The target is the host attachment protein from Pseudoxanthomonas, possibly just one domain of it.

Target sequence: MSITWILVADRSRARLLSLDSDEGLVRQLECFTNAEGRMRPRELESDRPPTTHDRFGHGRHAVEPHTPSARKVADRFAQQVRDALESGRSEHAFDELVLIAPARFLGALHHAMGPHLRERVALQIAKELTGADERSILSHIERALQQKVEAPSSQATG

Starting nanobody, numbered sequentially along the chain: QVQLQESGGGLVQAGGSLRLSCAASGYTGMLFAMGWYRQAPGKEREFVAAITRRGSTNYADSVKGRFTISRDNAKNTVYLQMNSLKPEDTAVYYCAASLVAYGGYGYWGQGTQVTVSS

Predicted structure:
């Protein structure tokens, strides 16, 4: 038992890394890009075909309220990422899972995950680290696995 | 939460022996290497010995032949057998652990005092 998958994600990108604890090696397995998550709201609506509908016709306006389109895009991306994680779980590709993402996207991931996948989560870190290098990612994991920061002696364990 | 707890320090005469232990607790399944550093008064912390999950060992030149590191993976515990102790081995000995084969150690114990009298 020696493989941990580390997901580093936000609403626009995700990086999937593997930590092999027998060899002490990290490898990058896959990168995901959310093409919808990088579109501005105006671009999402402009992909709609020209129609004779009025501005409030319901055919192509299902996501008219401002917030729902951004939320729906993030939820779809979380489901895409979840599917990759579930595939790995079912194939026994990892023993434990670490999730690193901003708090809102962690919520989206958690909502999309089933109970078997949730059981694999050993650690969650509410930070945006998709642009961080591997050493920085590992440093955050190391700190999170120690005693909580609010504890009076957290600095003394260093 | 990963925690490292050292034990086995104490006072010993030159030429004597001590055995240090370091037990790791918490989410230890990700730990790759464990080892020992020491710090004498007024000196920088220095490497002593390390052992990987697969049993590969590494020693500082100053302790080779006298110190032996070993690991019980089932107990997540590493041991440092210190033989032929010298007054210059006097230091606080710290257990350390890492997730990877490169870079520094990310986890440290509180230390245990070893004092070797002449």
């Amino acid at each position: 038992m020696s493989i941990t998958w580390i997901l580093v994600a936000d609403r626009s990108r995700a990086r999937l890394l593997s930590l092999d604890s027998d060899e002490g090696l990290v490898r990058q397995l896959e990168c995901f890009t959310n093409a919808e998550g990088r579109m501005r709201p105006r671009e999402l609506e402009s992909d709609r075909p020209p129609t004779t509908h009025d501005r409030f016709g319901h055919g192509r306006h299902a996501v008219e309220p401002h917030t729902p389109s951004a939320r729906k895009v993030a939820d779809r991306f979380a489901q895409q990422v979840r599917d990759a994680l579930e595939s790995g779980r079912s194939e026994h590709a990892f023993d434990e899972l670490v999730l690193i993402a901003p708090a809102r996207f962690l919520g989206a991931l958690h909502h999309a995950m089933g109970p078997h996948l949730r059981e694999r989560v050993a650690l969650q870190i509410a930070k945006e680290l998709t642009g961080a290098d591997e050493r920085s990612i590992l440093s955050h994991i190391e700190r999170a696995l120690q005693q909580k920061v609010e504890a009076p002696s957290s600095q003394a364990t260093g | 939460q990963v925690q490292l707890q050292e034990s086995g320090g104490g006072l010993v005469q030159a030429g004597g022996s001590l055995r240090l232990s370091c037990a790791a607790s918490g989410y230890t399944g990700m730990l790759f290497a464990m080892g020992w550093y020491r710090q004498a008064p007024g000196k920088e912390r220095e490497f002593v010995a390390a052992i990987t999950r697969r049993g590969s060992t590494n020693y500082a030149d100053s302790v080779k032949g006298r110190f032996t590191i070993s690991r019980d993976n089932a107990k997540n515990t590493v041991y440092l057998q210190m033989n032929s102790l010298k007054p210059e081995d006097t230091a606080v000995y710290y257990c350390a652990a890492s997730l990877v084969a490169y870079g520094g150690y990310g986890y440290w114990g509180q230390g245990t005092q070893v004092t070797v009298s002449s």

All structures and binding effects described here are computed, and none has been measured.

## Position 53: alanine

With alanine in place of the binder's Arg53, the variant is predicted to bind far more weakly than the starting design, our baseline. This CDR2 arginine lies against the target's Ser21 and Asp22, hydrogen-bonding to the backbone of the first and forming a salt bridge with the second. Alanine's methyl group can make neither bond, and no reliable bound structure emerges.

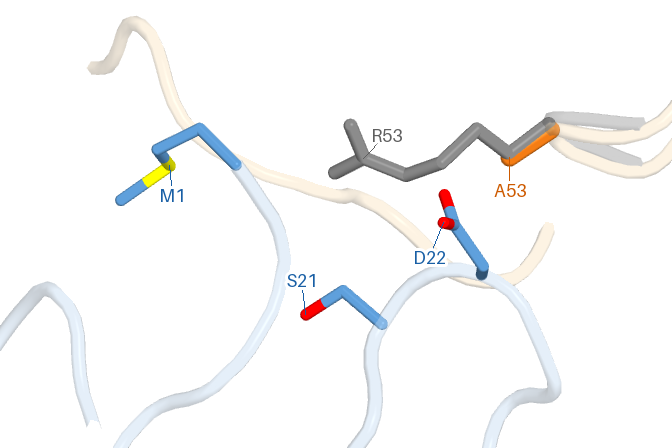
Alanine in place of Arg53, overlaid on the baseline pose near Ser21 and Asp22, with the old side chain gray, the new one orange and target residues blue. Dashes in these pictures mark polar contacts in a single prediction; the text follows the consensus of the predictions, so the two can differ.

## Positions 27 and 102

With lysine in place of Tyr27 and phenylalanine in place of Tyr102, affinity is estimated to be lower than the baseline's. In CDR1, Lys27 keeps the tyrosine's contact with the target's Ala122 but loses Leu145. In CDR3, Phe102 lacks the hydroxyl that bonded to the target's Glu134. Either swap could be responsible.

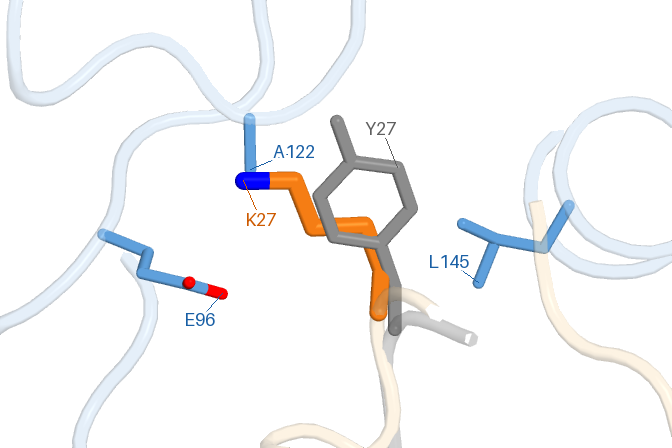
Lysine in place of Tyr27, with the target's Glu96, Ala122 and Leu145.

## Positions 27 and 30

Incorporating leucine in place of Tyr27 and isoleucine in place of Met30 is expected to reduce affinity sharply. In the baseline, these CDR1 residues cover the target's Thr4, Leu19, Val98, Ala122 and Leu145. The variant has no dependable pose although both replacements are hydrophobic, so shape or reach may matter at one or both sites.

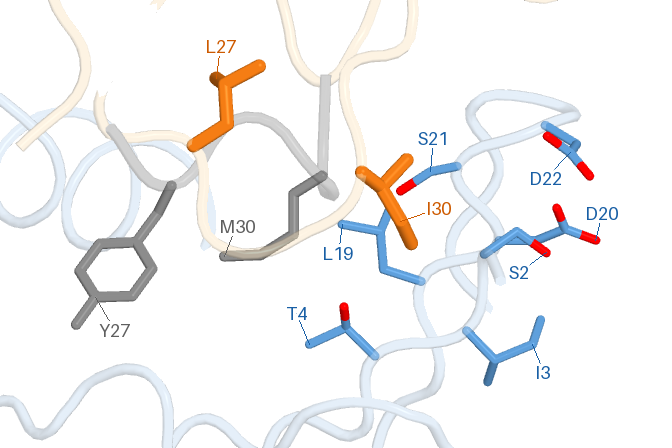
Leucine in place of Tyr27 and isoleucine in place of Met30, overlaid on the baseline pose near the target's Thr4, Leu19 and Ser21.

## Position 103: aspartate

The variant with aspartate in place of Gly103 binds more weakly than the baseline in the prediction. The CDR3 glycine only grazes the target's Arg135, whereas aspartate forms a salt bridge with it, and the binder's Tyr27 gains a hydrogen bond to the target's Glu96. These gains do not explain the decline, though losing glycine's backbone freedom might.

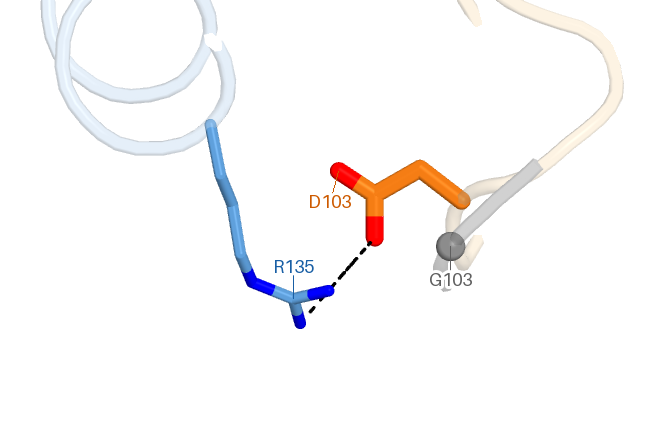
Aspartate in place of Gly103, with the target's Arg135.

## Position 54: lysine

With lysine in place of Arg54, estimated affinity is close to the baseline's. Both side chains rest on the target's Asp22 and form a salt bridge with Glu23, suggesting that either long, positive residue serves this CDR2 site. The baseline keeps arginine.

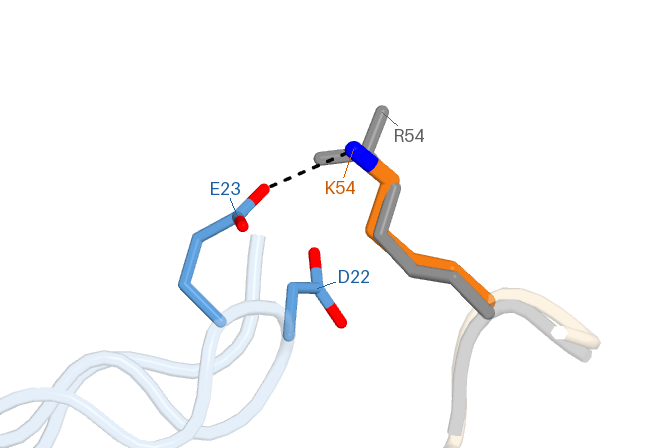
Lysine in place of Arg54, with the target's Asp22 and Glu23.

## Positions 32 and 107

Introducing methionine in place of Phe32 and glutamine in place of Tyr107 is predicted to cut affinity heavily. Phe32 in CDR1 lies over the target's Asp22, Glu23 and Gly24, while Tyr107 in CDR3 meets the helix at Glu142, Leu145 and Gln146. Without both rings the model cannot place the binder with confidence, and this pair cannot tell us which loss matters.

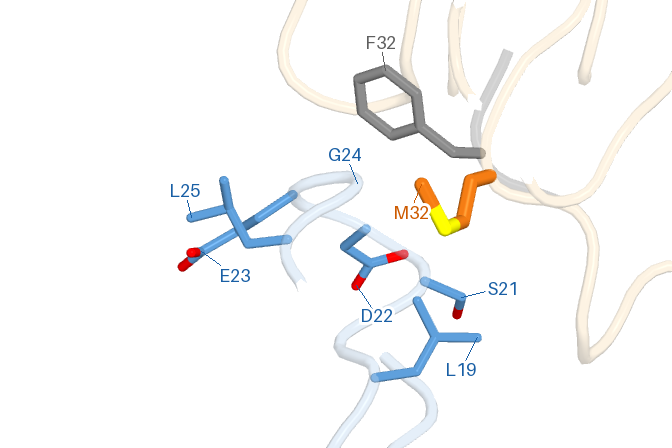
Methionine in place of Phe32, with target residues including Asp22, Glu23 and Gly24.

## Position 53: proline

With proline in place of Arg53, modelled binding is much weaker than the baseline's, and the pose is uncertain. Like alanine, proline offers no side-chain bond to the target's Ser21 or Asp22. It may also constrain CDR2.

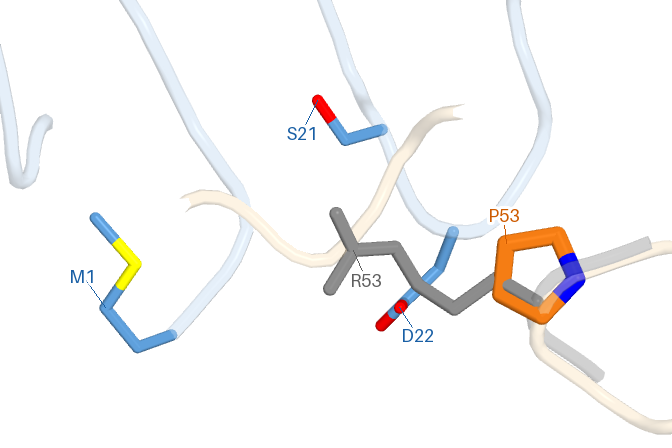
Proline in place of Arg53, overlaid on the baseline pose near the target's Ser21 and Asp22.

## Position 54: histidine

Histidine in place of Arg54 gives an estimated affinity far below the baseline's, with no trustworthy pose. Shorter than arginine or lysine and mostly uncharged at neutral pH, histidine probably cannot sustain the salt bridge to the target's Glu23.

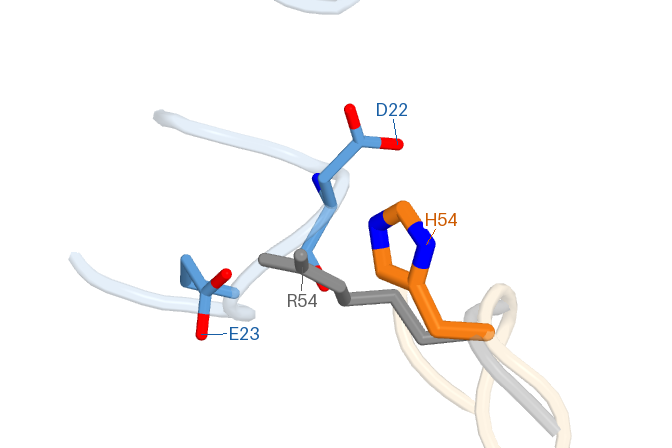
Histidine in place of Arg54, overlaid on the baseline pose near the target's Asp22 and Glu23.

## Position 32: methionine

Incorporating only methionine in place of Phe32 is expected to lower affinity greatly. The pose is again unresolved, so this swap is enough to cause a drop like that of the earlier pair. A flat ring seems to fit the target's Asp22 to Gly24 stretch better than a flexible chain.

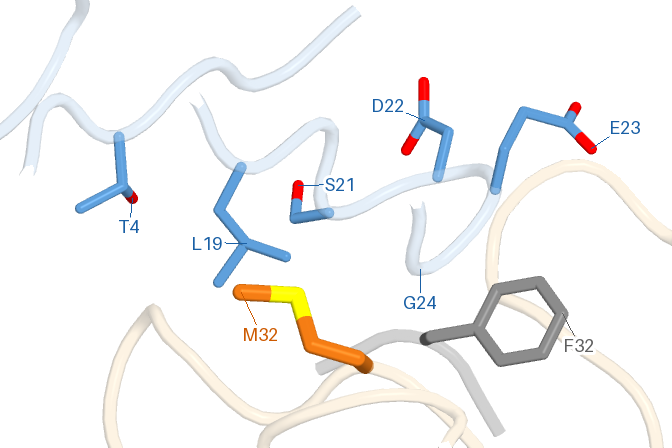
Methionine in place of Phe32, with target residues including Ser21, Asp22, Glu23 and Gly24.

## Positions 29 and 101

With arginine in place of both Gly29 and Ala101, the variant is predicted to bind far more tightly and becomes the baseline. Gly29 in CDR1 hardly reached the target's Ser21, but Arg29 forms a salt bridge with Glu96. In CDR3, Arg101 keeps alanine's backbone hydrogen bond to the target's Gly24 and adds bonds to both the charge and backbone of Glu23.

The binder's Tyr27 also gains a hydrogen bond to the target's Glu96, while its Met30 loses contact with Leu145 and its Tyr102 with Glu134. The new charge pairs plausibly outweigh these losses, though their shares are unknown.

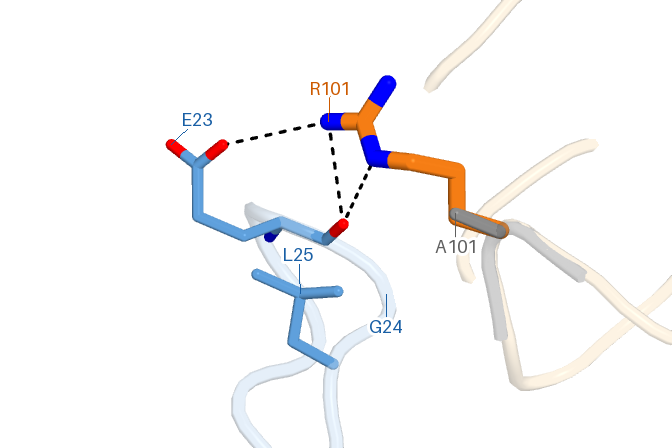
Arginine in place of Ala101, with the target's Glu23, Gly24 and Leu25.

## Position 29: alanine

With alanine in place of Arg29, affinity is estimated to fall below the new baseline's. The salt bridge to the target's Glu96 disappears, as does a hydrogen bond from the binder's Tyr107 to the backbone of the target's Glu142. Since Arg101 is unchanged, Arg29 appears to contribute in its own right.

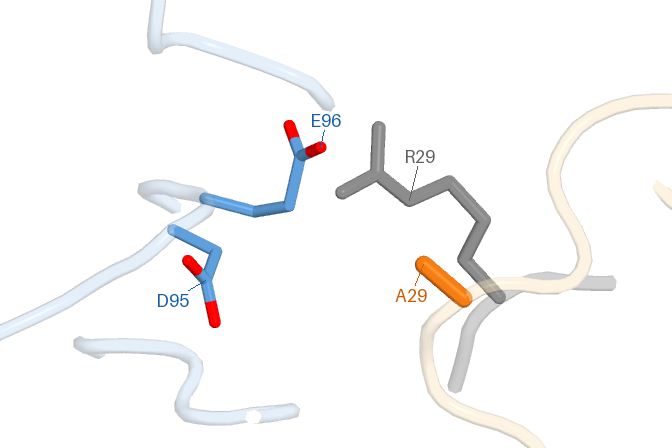
Alanine in place of Arg29, with the target's Asp95 and Glu96.

## Position 53: serine

Introducing serine in place of Arg53 is predicted to reduce affinity. Serine preserves the hydrogen bond to the target's Ser21 backbone but loses the packing and the Asp22 salt bridge. The retained bond may explain why it costs less than alanine or proline, although those were tested on an earlier baseline.

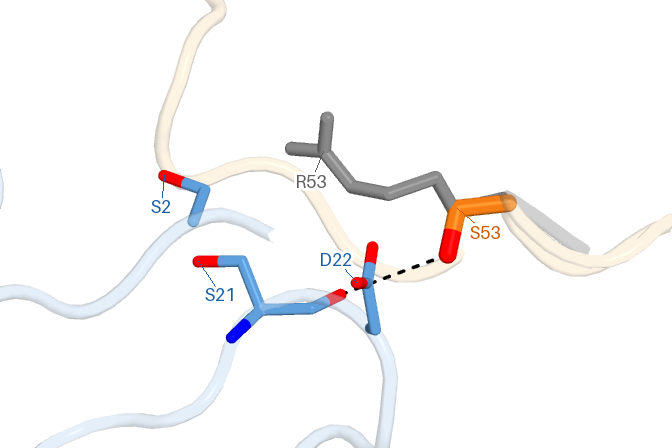
Serine in place of Arg53, with the target's Ser21 and Asp22.

## Position 105: proline

The variant with proline in place of Tyr105 is computed to bind more tightly and becomes the baseline. Neither residue touches the target consistently, so direct contacts offer no explanation. Proline may favor a useful CDR3 shape, as the binder's Arg101 shifts its packing from the target's Gly24 to Leu25.

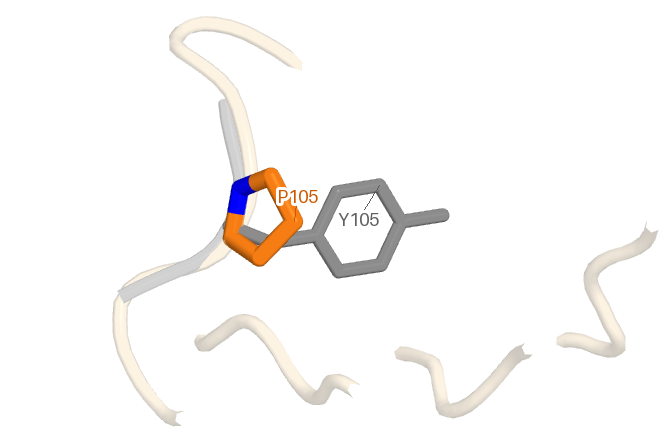
Proline in place of Tyr105, with no target residue near enough to show.

## Position 99: histidine

With histidine in place of Leu99, estimated affinity is much lower than the baseline's. This CDR3 leucine nestles against the target's Glu142 and Leu145, whereas histidine retains only Glu142. The binder shifts, and its Tyr107 loses the bond to the target's Glu142 backbone. A polar ring seems poorly suited to this partly hydrophobic helix face.

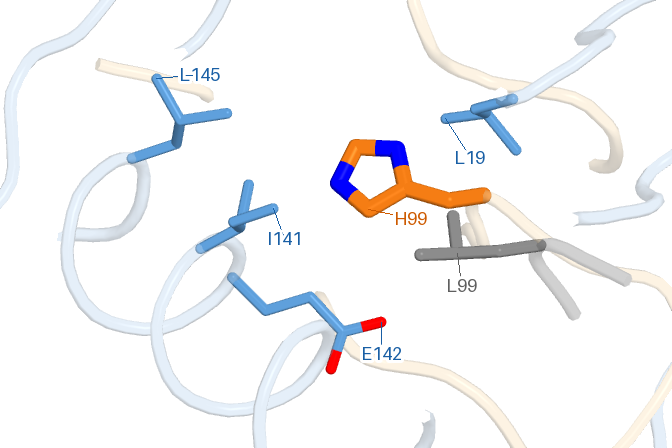
Histidine in place of Leu99, with the target's Leu19, Ile141, Glu142 and Leu145.

## Positions 32 and 100

Incorporating proline in place of Phe32 and tyrosine in place of Val100 is expected to weaken binding severely. Pro32 trades the target's Glu23 for Ser21, and Tyr100 in CDR3 keeps Leu138 but trades Gly24 for Val26. CDR2 gains contacts, yet the binder's Val2 loses its backbone bond to the target's Leu145, and its Met30 lets go of Leu19 and Ser21. Either swap could drive this rearrangement.

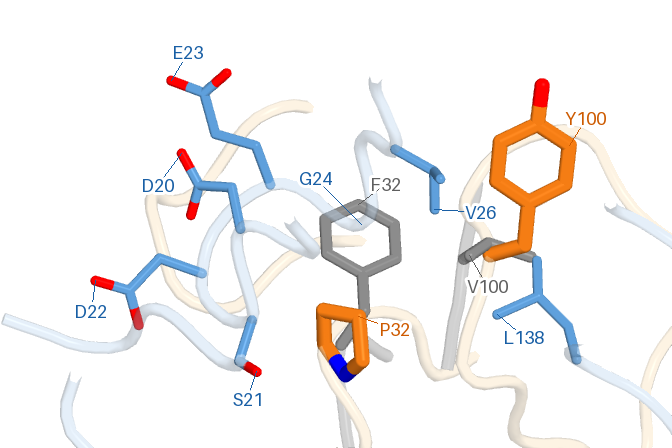
Proline in place of Phe32 and tyrosine in place of Val100, with the target's Asp20 to Gly24, Val26 and Leu138.

## Position 106: alanine

With alanine in place of Gly106, modelled binding is tighter, and this variant becomes the baseline. Glycine only brushes the target's Glu142, while alanine sits against it. The added methyl probably fills a small gap and may steady CDR3.

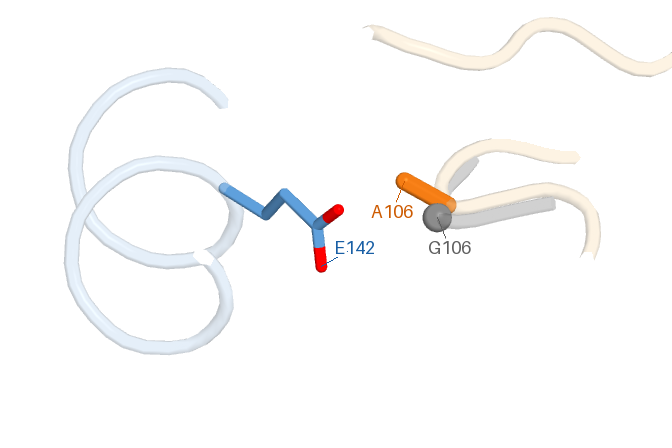
Alanine in place of Gly106, with the target's Glu142.

## Position 102: lysine

Lysine in place of Tyr102 gives an estimated affinity near the baseline's. Tyrosine bonds to the target's Glu134 again in this baseline, but lysine makes no lasting contact, and the binder's Arg101 loses its packing on the target's Leu25. Both interactions seem dispensable, though the baseline retains tyrosine.

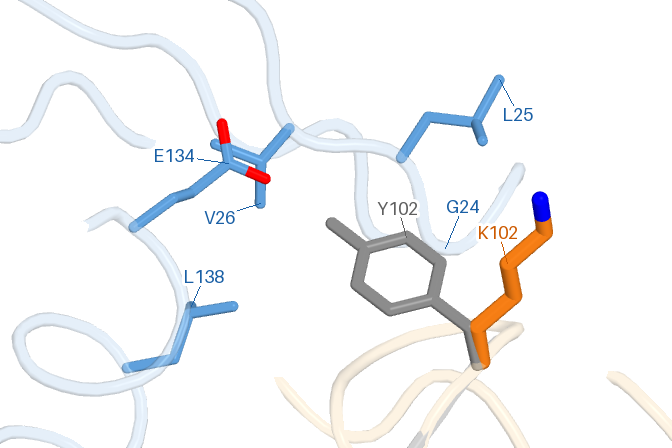
Lysine in place of Tyr102, with target residues including Leu25, Glu134 and Leu138.

## Position 32: lysine

Introducing lysine in place of Phe32 is predicted to reduce affinity steeply, leaving no credible pose. Although the target's Asp22 and Glu23 are acidic, positive charge apparently cannot replace the ring's broad packing surface.

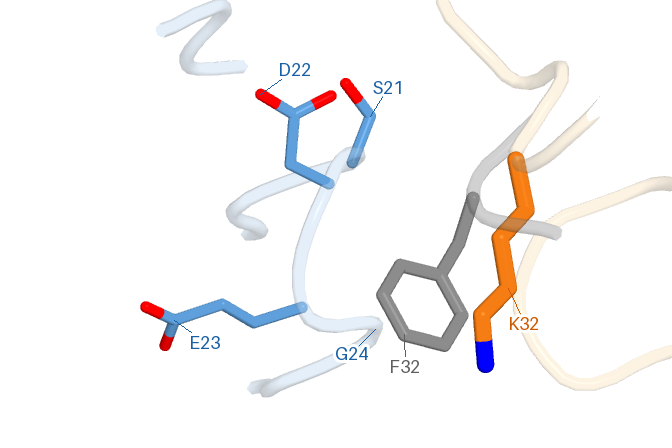
Lysine in place of Phe32, with the target's Ser21, Asp22, Glu23 and Gly24.

## What the target wants

The best design carries Arg29, Arg101, Pro105 and Ala106. It is predicted to bind far more tightly than the start, with a confidently modelled interface.

Final sequence: QVQLQESGGGLVQAGGSLRLSCAASGYTRMLFAMGWYRQAPGKEREFVAAITRRGSTNYADSVKGRFTISRDNAKNTVYLQMNSLKPEDTAVYYCAASLVRYGGPAYWGQGTQVTVSS

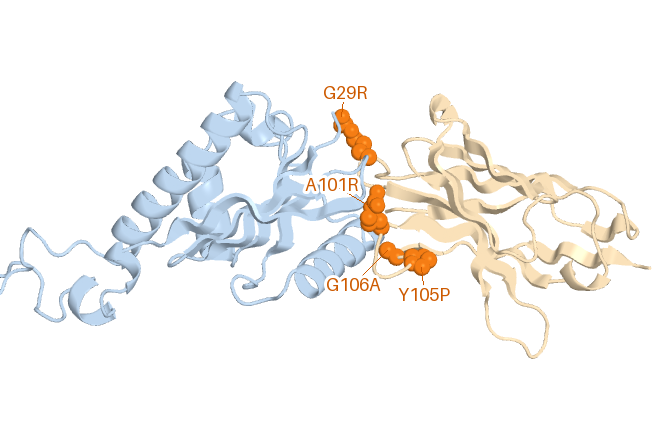
The final complex, with the target pale blue, the binder pale orange and side chains that differ from the start as orange spheres.

The predictions favor long, positive binder side chains facing the target's acids: Arg53 at Asp22, arginine or lysine at position 54 for Glu23, and Arg29 at Glu96. Arg101 also pairs with Glu23, though it was never tested alone.

They also favor close packing, with the binder's Phe32 over the target's Asp22 to Gly24, and its Leu99 and small Ala106 against the helix around Glu142. Proline suits binder position 105, probably through loop shape. The binder's Tyr27, Met30, Val100 and Tyr107 supply further packing but were changed only in pairs, while position 102 tolerates lysine.

In the binder, the predictions argue against short replacements for Arg29 or Arg53, histidine at 54 or 99, and losing the ring at 32. They also disfavor aspartate at 103, where even a new salt bridge comes with weaker predicted binding.